The target was the Bsl3606 protein from Bradyrhizobium.

Target sequence: MQNMARNRFEKVSEVQPDAITLLLKRDNDGASGSIVLPAAASRGRLTTDQISAQLPAQDAFRGAIRLANDVKLALVVCDPDGVWKSEWGDLYQPID

Starting binder sequence: SRREREYRRKARAAIDLLEEFGRRVENERNRRRIERAIRALRRARRDGSRSELELFQLAKQAARKALPNLEFFDALRRLLKIFND

Folding the sequences together gives this model.
Amino acid sequence: MQNMARNRFEKVSEVQPDAITLLLKRDNDGASGSIVLPAAASRGRLTTDQISAQLPAQDAFRGAIRLANDVKLALVVCDPDGVWKSEWGDLYQPID
Amino acid sequence: SRREREYRRKARAAIDLLEEFGRRVENERNRRRIERAIRALRRARRDGSRSELELFQLAKQAARKALPNLEFFDALRRLLKIFND
Repeated sequence: MQNMARNRFEKVSEVQPDAITLLLKRDNDGASGSIVLPAAASRGRLTTDQISAQLPAQDAFRGAIRLANDVKLALVVCDPDGVWKSEWGDLYQPID
Repeated sequence: SRREREYRRKARAAIDLLEEFGRRVENERNRRRIERAIRALRRARRDGSRSELELFQLAKQAARKALPNLEFFDALRRLLKIFND
């Protein structure tokens, strides 16, 4: 039970080939995001990465969780603009 | 066999998925693209003439051509769930 960090997500600086990446950004209209499904994680079914349309940040986060669960991959978060909301969970970076 | 039953189940699930999305497609050309893929999947389900990868690609390509990006991404997620099992 406690060995799953259901509300903890690794913060990354770029799209990862072995995880679902939630790309968050802030623009003049507010916080938004897109979801990246890497081709390398598709077990040969895809030849190119698949990227969703831009969505409101909360919708992108919810969609990323759903996708990660359905394809059984970790969810990582790229958040250079500091869009992340604490109510979504914790972002962490590996020590060192 | 178990392998054959799983194949037929995956093909059926892909057909059901395309029927669901096809009902929402307003553009006639795009709806026909979905329908053609459904017919191809039904044929493959009956005679086993295509691999599981080919079933996935048939459904994916029809969805890519007929659906807007947001709906295509959702269809892709569901297809991966069907075929990764």

All complexes were computer models, and the binding outcomes drawn from them were predictions rather than measurements.

The first mutant, F73W, ranked worse than the starting design and was set aside. In helix 4 of the binder, Phe73 lay against the target's Ile35, Gln50, Ile51, Ser52 and Leu67. Tryptophan kept these partners and also reached target Leu37, while binder Leu80 picked up a contact with target Arg45. No lost contact explained the result, although the larger ring may have fitted this mostly nonpolar site less comfortably.

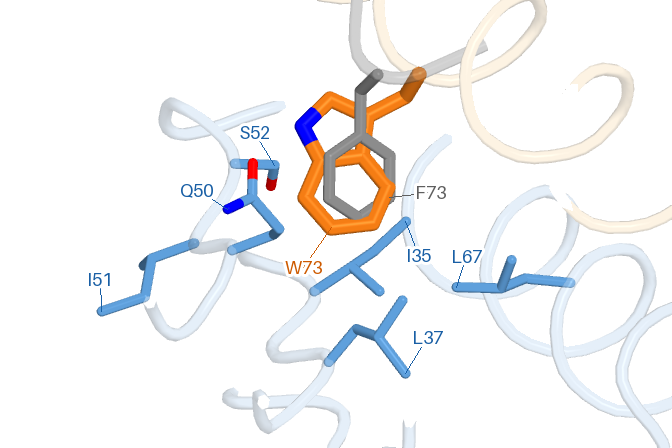
F73W, with the old side chain in gray, the new one in orange, and target Ile35, Leu37, Gln50, Ile51, Ser52 and Leu67 in blue. Throughout, dashed lines are the polar contacts of just the one model drawn; a bond that most other predictions lack is treated as absent in the text.

L76Y, also in helix 4, was expected to reduce affinity greatly and was dropped. Leu76 had rested on the target's Leu37, Leu46 and Gln50. The tyrosine mutant could not be placed reliably on the target, so its contacts were unknown. A bulky ring with a hydroxyl may have been hard to accommodate among these leucines.

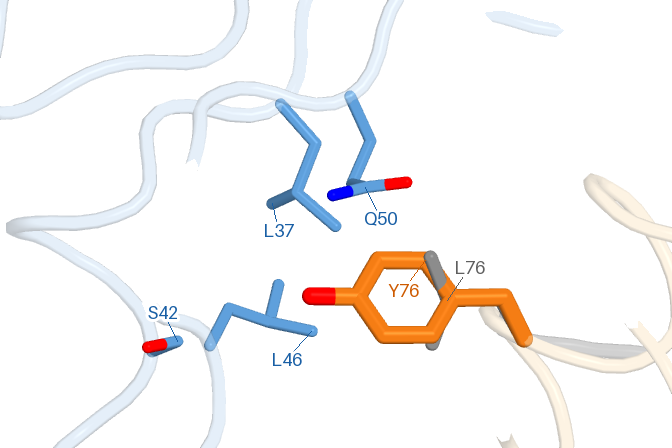
L76Y superimposed on the earlier design's pose, with target Leu37, Ser42, Leu46 and Gln50.

The helix 3 mutant K60Q ranked better and became the best design so far. Lys60 had leaned on target Leu46, which glutamine only grazed, and binder Asn69 gained a contact with target Ser52. The benefit may have come from removing a positive charge near the target loop that carries Arg43 and Arg45.

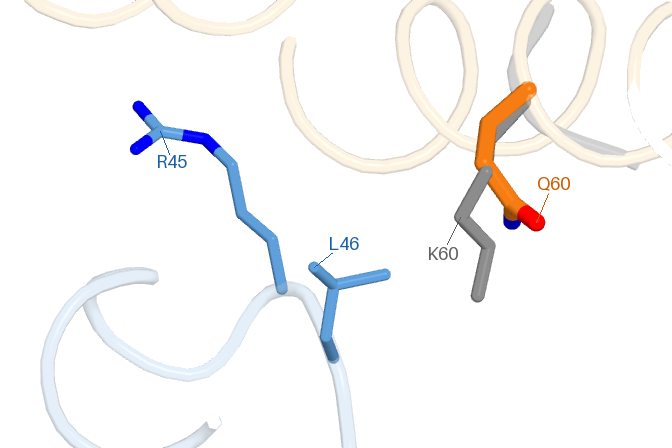
K60Q beside target Arg45 and Leu46.

Combining L53K and Q57Y in helix 3 gave a mutant that ranked worse, and neither mutation was kept. Binder Leu53 had packed against target Arg45, and binder Gln57 had hydrogen-bonded to that residue's backbone. Lysine made only a marginal contact with target Gly44, and tyrosine found no stable partner. Either loss could have mattered, as could the added positive charge near a basic loop.

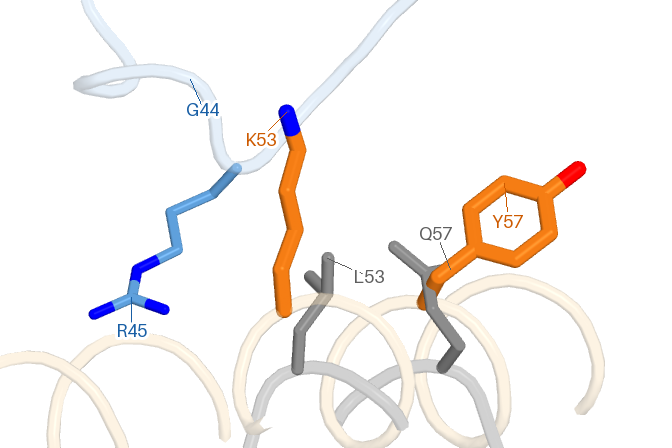
L53K and Q57Y with target Gly44 and Arg45.

R64Q, further along helix 3, was expected to enhance affinity and was carried forward. The hydrogen bond from Arg64 to target Gln50 gave way to a light touch, and binder Gln57 lost its bond to the backbone of target Arg45. In exchange, binder Phe72 settled against target Gln50, and binder Leu76 against target Leu37. Better packing or the lower positive charge may have outweighed the lost hydrogen bonds.

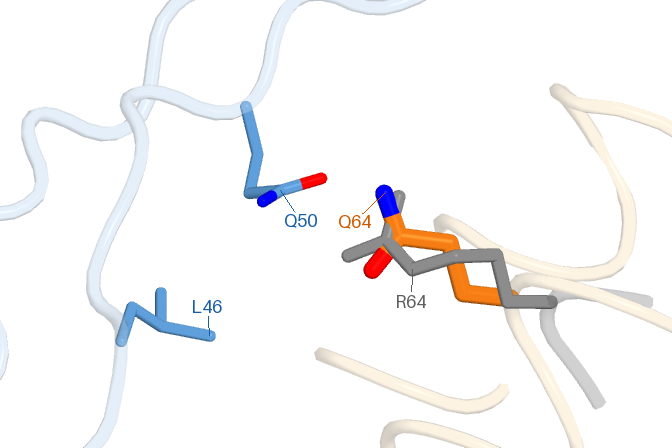
R64Q near target Leu46 and Gln50.

With N84A, in the loop after helix 4, the design ranked worse, so asparagine stayed. Asn84 had formed a hydrogen bond with target Arg45, whereas alanine merely brushed target Arg43 and Arg45. Binder Leu70 and Leu76 also lost contact with target Ala53 and Leu37, respectively. This suggested that a polar side chain able to engage the arginines was useful here.

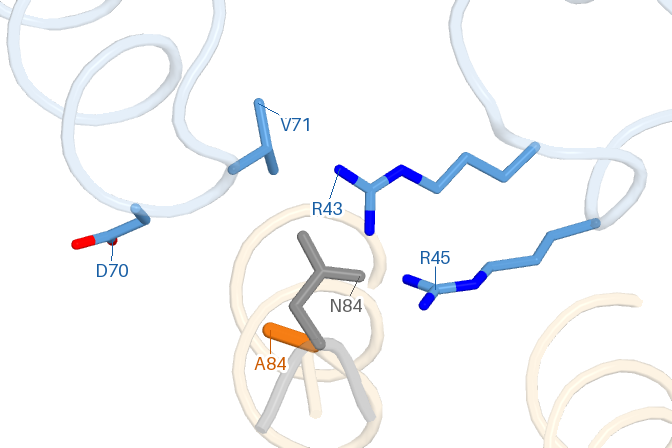
N84A with target Arg43, Arg45, Asp70 and Val71.

The helix 4 mutations L70V and F83L together left the ranking essentially unchanged and were not adopted. The shorter valine scarcely reached target Ala53 and Leu55, on which Leu70 had rested. At binder position 83, a backbone hydrogen bond to target Arg45 was replaced by packing against the same residue. Binder Leu80 also met that arginine, while binder Leu76 left target Leu37. Gains and losses may have roughly cancelled.

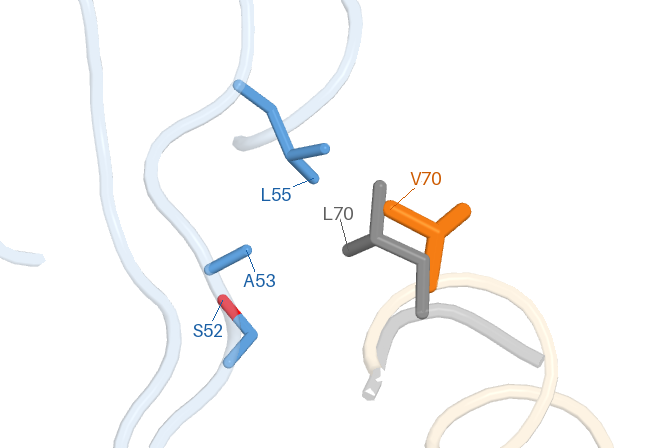
L70V next to target Ser52, Ala53 and Leu55.

A mutant carrying L53Q in helix 3 and N69S in helix 4 ranked better and took over as the best design so far. Gln53 preserved leucine's packing against target Arg45 and added hydrogen bonds to its backbone and side chain. Ser69 kept the hydrogen bond to the backbone of target Ala53, but lacked asparagine's contacts with target Ile51 and Ser52. Target Arg45 also gained a salt bridge with binder Glu52, though it now lay near the like charge of binder Lys10. Binder Leu70 traded target Ala53 for Asp59. The richer polar network around the arginine was a plausible cause, but neither mutation was tested alone.

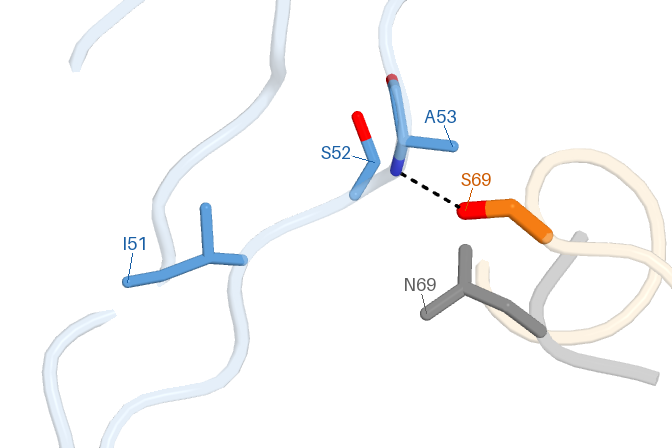
N69S alongside target Ile51, Ser52 and Ala53.

Pairing L58I with N84D produced no appreciable change in expected affinity, and the pair was not retained. Position 58, in binder helix 3, had no persistent target contact as either leucine or isoleucine. Asp84 gave up asparagine's hydrogen bond to target Arg45 without finding a lasting replacement. General attraction between the new carboxylate and the basic target loop may have offset that loss.

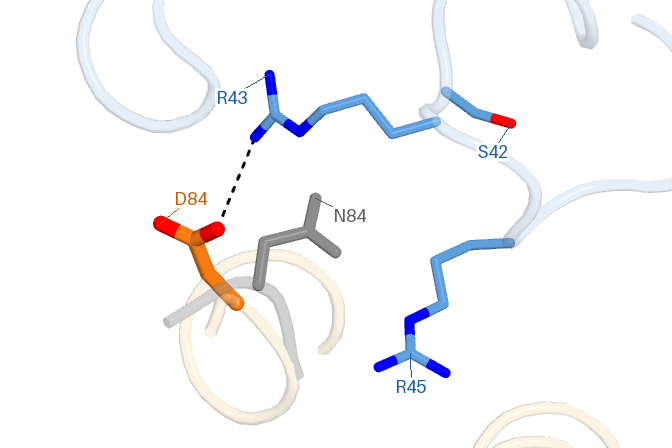
N84D with target Ser42, Arg43 and Arg45.

When N84D was instead combined with F72Y in helix 4, the mutant ranked better, and both mutations were kept. Phe72 had simply lain against target Gln50, whereas tyrosine, with its added hydroxyl, hydrogen-bonded to it. This time Asp84 replaced the hydrogen bond to target Arg45 with a salt bridge to target Arg43. The contrast with the preceding mutant hinted at a role for tyrosine, but the aspartate also behaved differently, so their contributions could not be separated.

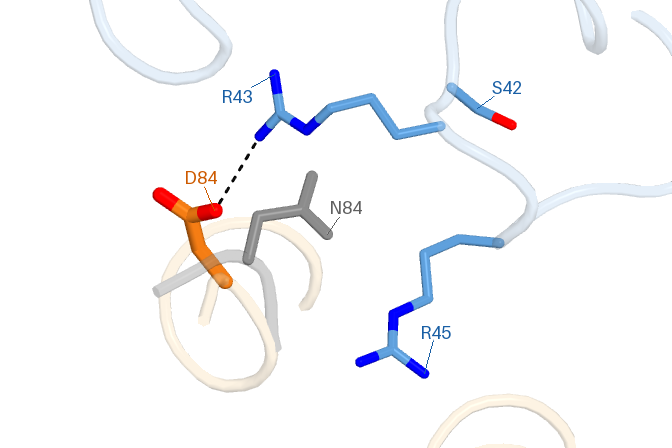
N84D in the mutant also carrying F72Y, with target Ser42, Arg43 and Arg45.

R77Y with F83L ranked far worse than the best design so far and was rejected. Arg77, in binder helix 4, had stretched across target Arg66, Leu67 and Asp70, forming a salt bridge with the aspartate. Tyrosine contacted target Asp70 and Val71 and bonded to the aspartate's backbone, but could not pair with its charge. Binder Leu83 again packed against target Arg45 without the backbone hydrogen bond. A new salt bridge from binder Asp74 to target Arg66 did not rescue the mutant. Since F83L had been tolerated in an earlier pairing, losing Arg77 was the likelier, though unproven, cause.

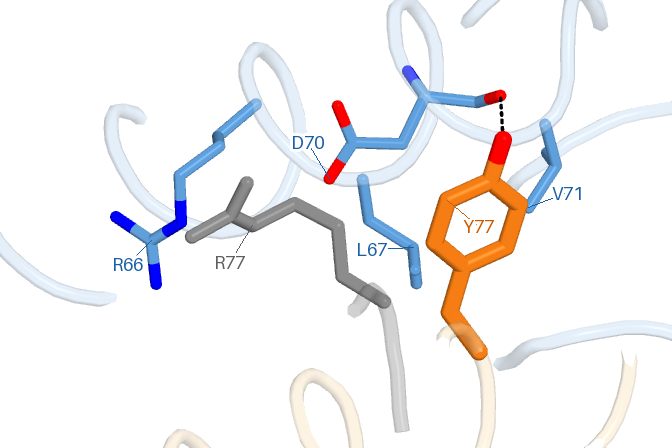
R77Y facing target Arg66, Leu67, Asp70 and Val71.

Together, S69Q and the reversion D84N were expected to reduce affinity sharply, and both were discarded. Gln69 still touched target Ala53, but bonded to the backbone of target Ile51 instead, and neighboring binder Leu70 lost target Asp59. Asn84 exchanged the salt bridge with target Arg43 for simple packing and regained its hydrogen bond to target Arg45. The longer side chain at position 69 and the lost charge pair could both have contributed.

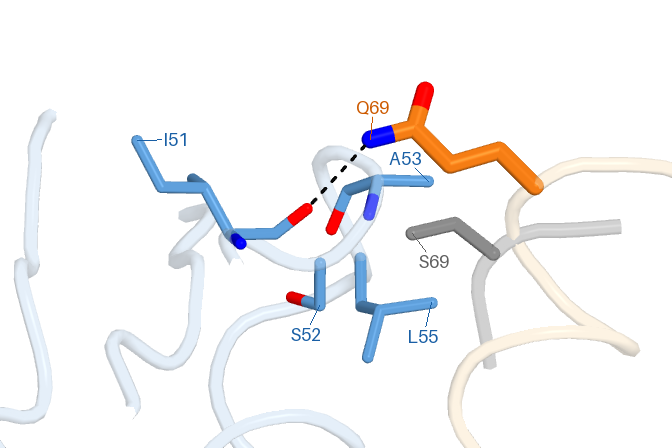
S69Q with target Ile51, Ser52, Ala53 and Leu55.

The helix 3 mutant combining F56E and Q60L ranked worse and was not pursued. Phe56 had covered target Arg45 and Leu46, whereas glutamate offered only a salt bridge to the arginine. Leu60 hardly met target Leu46, against which Gln60 had by then been packed. Target Arg45 gained polar contacts with binder Gln57, Asp84 and the Leu80 backbone, but lost its hydrogen bonds to binder Gln53. Extra charge pairing apparently could not replace those bonds and the nonpolar packing.

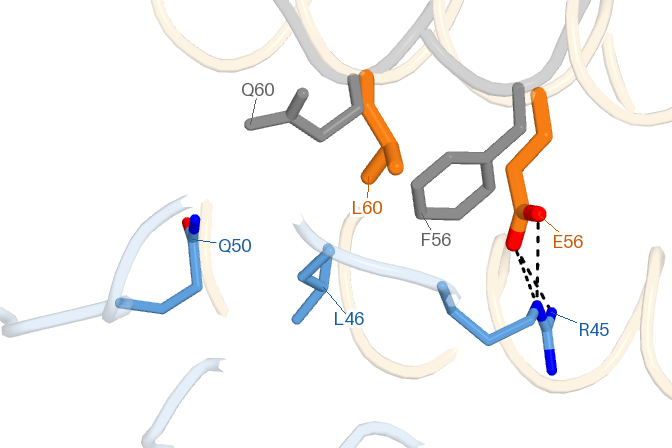
F56E and Q60L near target Arg45, Leu46 and Gln50.

Introducing L80F in helix 4 along with D84M gave a design that ranked far worse, so neither was kept. Leu80 had sat against target Arg45 and Val71, while phenylalanine lay against target Leu37, Gln50 and Leu67. Methionine also turned to target Leu37, forfeiting the salt bridge with target Arg43, and the bridge from binder Lys81 to target Asp70 disappeared. The larger hydrophobic residues seemed to have rearranged the interface at the expense of its charge pairs.

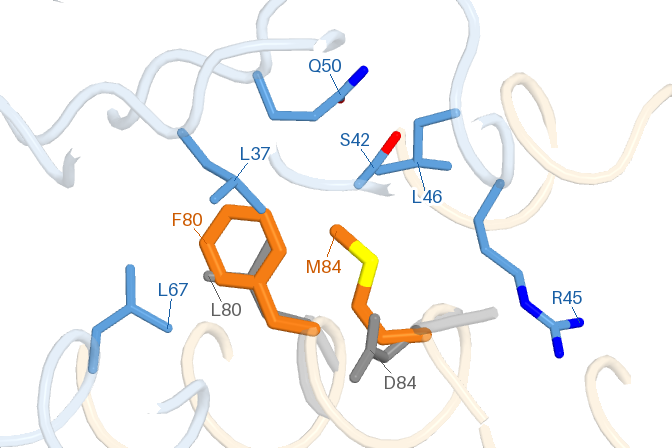
L80F and D84M, with the old binder overlaid on the new pose, among target Leu37, Arg45, Leu46, Gln50 and Leu67.

R77K plus D84E was expected to reduce affinity substantially and was abandoned. Lys77 maintained the salt bridge to target Asp70 but lost arginine's packing against target Arg66 and Leu67. Glu84 held no steady contact, leaving target Arg43 without its bridge. Binder Phe73 and Leu76 gained target Leu37, while binder Leu70 and Leu80 lost target Asp59 and Val71, respectively. Both mutations preserved charge, which suggested that side-chain shape and length mattered at one or both sites.

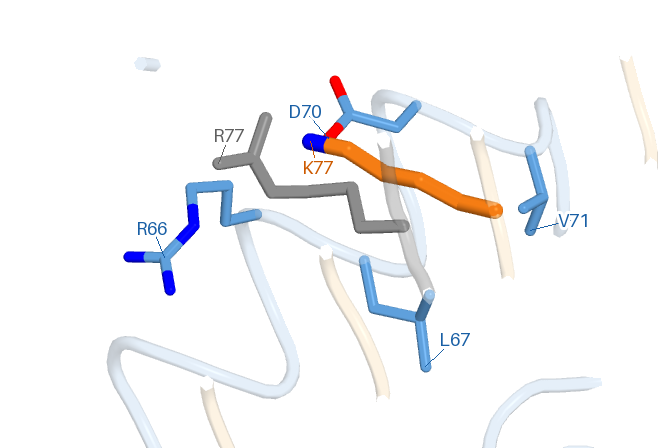
R77K beside target Arg66, Leu67, Asp70 and Val71.

On its own, L80N ranked far worse, and leucine was retained. Asparagine stayed in contact with target Val71 but no longer packed against target Arg45. Adjacent binder Lys81 lost both its packing and its salt bridge with target Asp70, while binder Gln53 gained a hydrogen bond to the backbone of target Gly44. A polar amide probably suited this partly nonpolar site poorly and unsettled the neighboring charge pair.

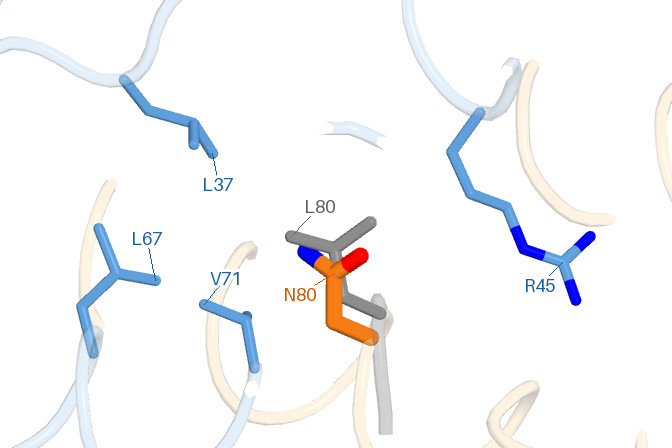
L80N among target Leu37, Arg45, Leu67 and Val71.

The best design overall carried L53Q, K60Q, R64Q, N69S, F72Y and N84D. It ranked far better than the starting design, and its interface was predicted with confidence.

Final binder sequence: SRREREYRRKARAAIDLLEEFGRRVENERNRRRIERAIRALRRARRDGSRSEQELFQLAQQAAQKALPSLEYFDALRRLLKIFDD

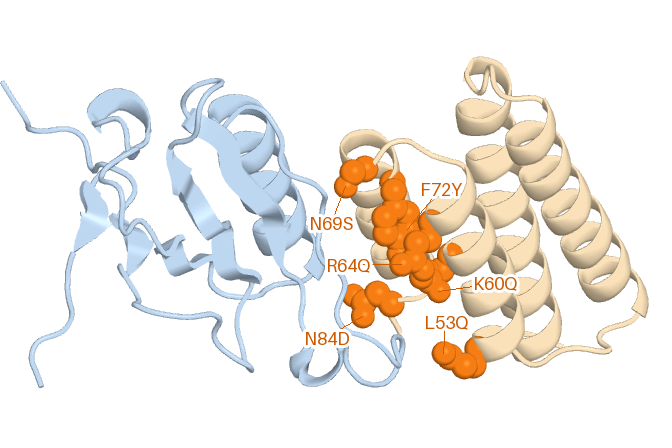
The whole final complex, with the target in pale blue, the binder in pale orange, and side chains that differ from the start as orange spheres.

Overall, the predictions favored a binder with a closely fitted hydrophobic center on helix 4. Phe73 lay against target Ile35, Leu67 and the Gln50 to Ser52 loop, Leu76 against target Gln50, and Leu80 against target Arg45 and Val71. Larger aromatics at binder positions 73 and 76 were disfavored, as was a polar amide at 80. Beside this center, the preferred designs paired binder Arg77 and Lys81 with target Asp70, the arginine supplying packing as well as charge.

Toward the target's basic loop, the predictions favored neutral glutamines over positive residues at binder positions 60 and 64. The best design held target Arg45 with binder Gln53, the Phe56 ring and the Phe83 backbone, and met target Arg43 with the short acidic Asp84. The binder's small Ser69 bonded to the backbone of target Ala53, and its Tyr72 to target Gln50. Support for the choices at binder positions 53, 56, 69, 72 and 77, and for aspartate at 84, came only from paired mutations. Within that limit, the predictions argued against trading existing packing for extra salt bridges, placing nonpolar residues at position 84, or treating side chains of the same charge as interchangeable.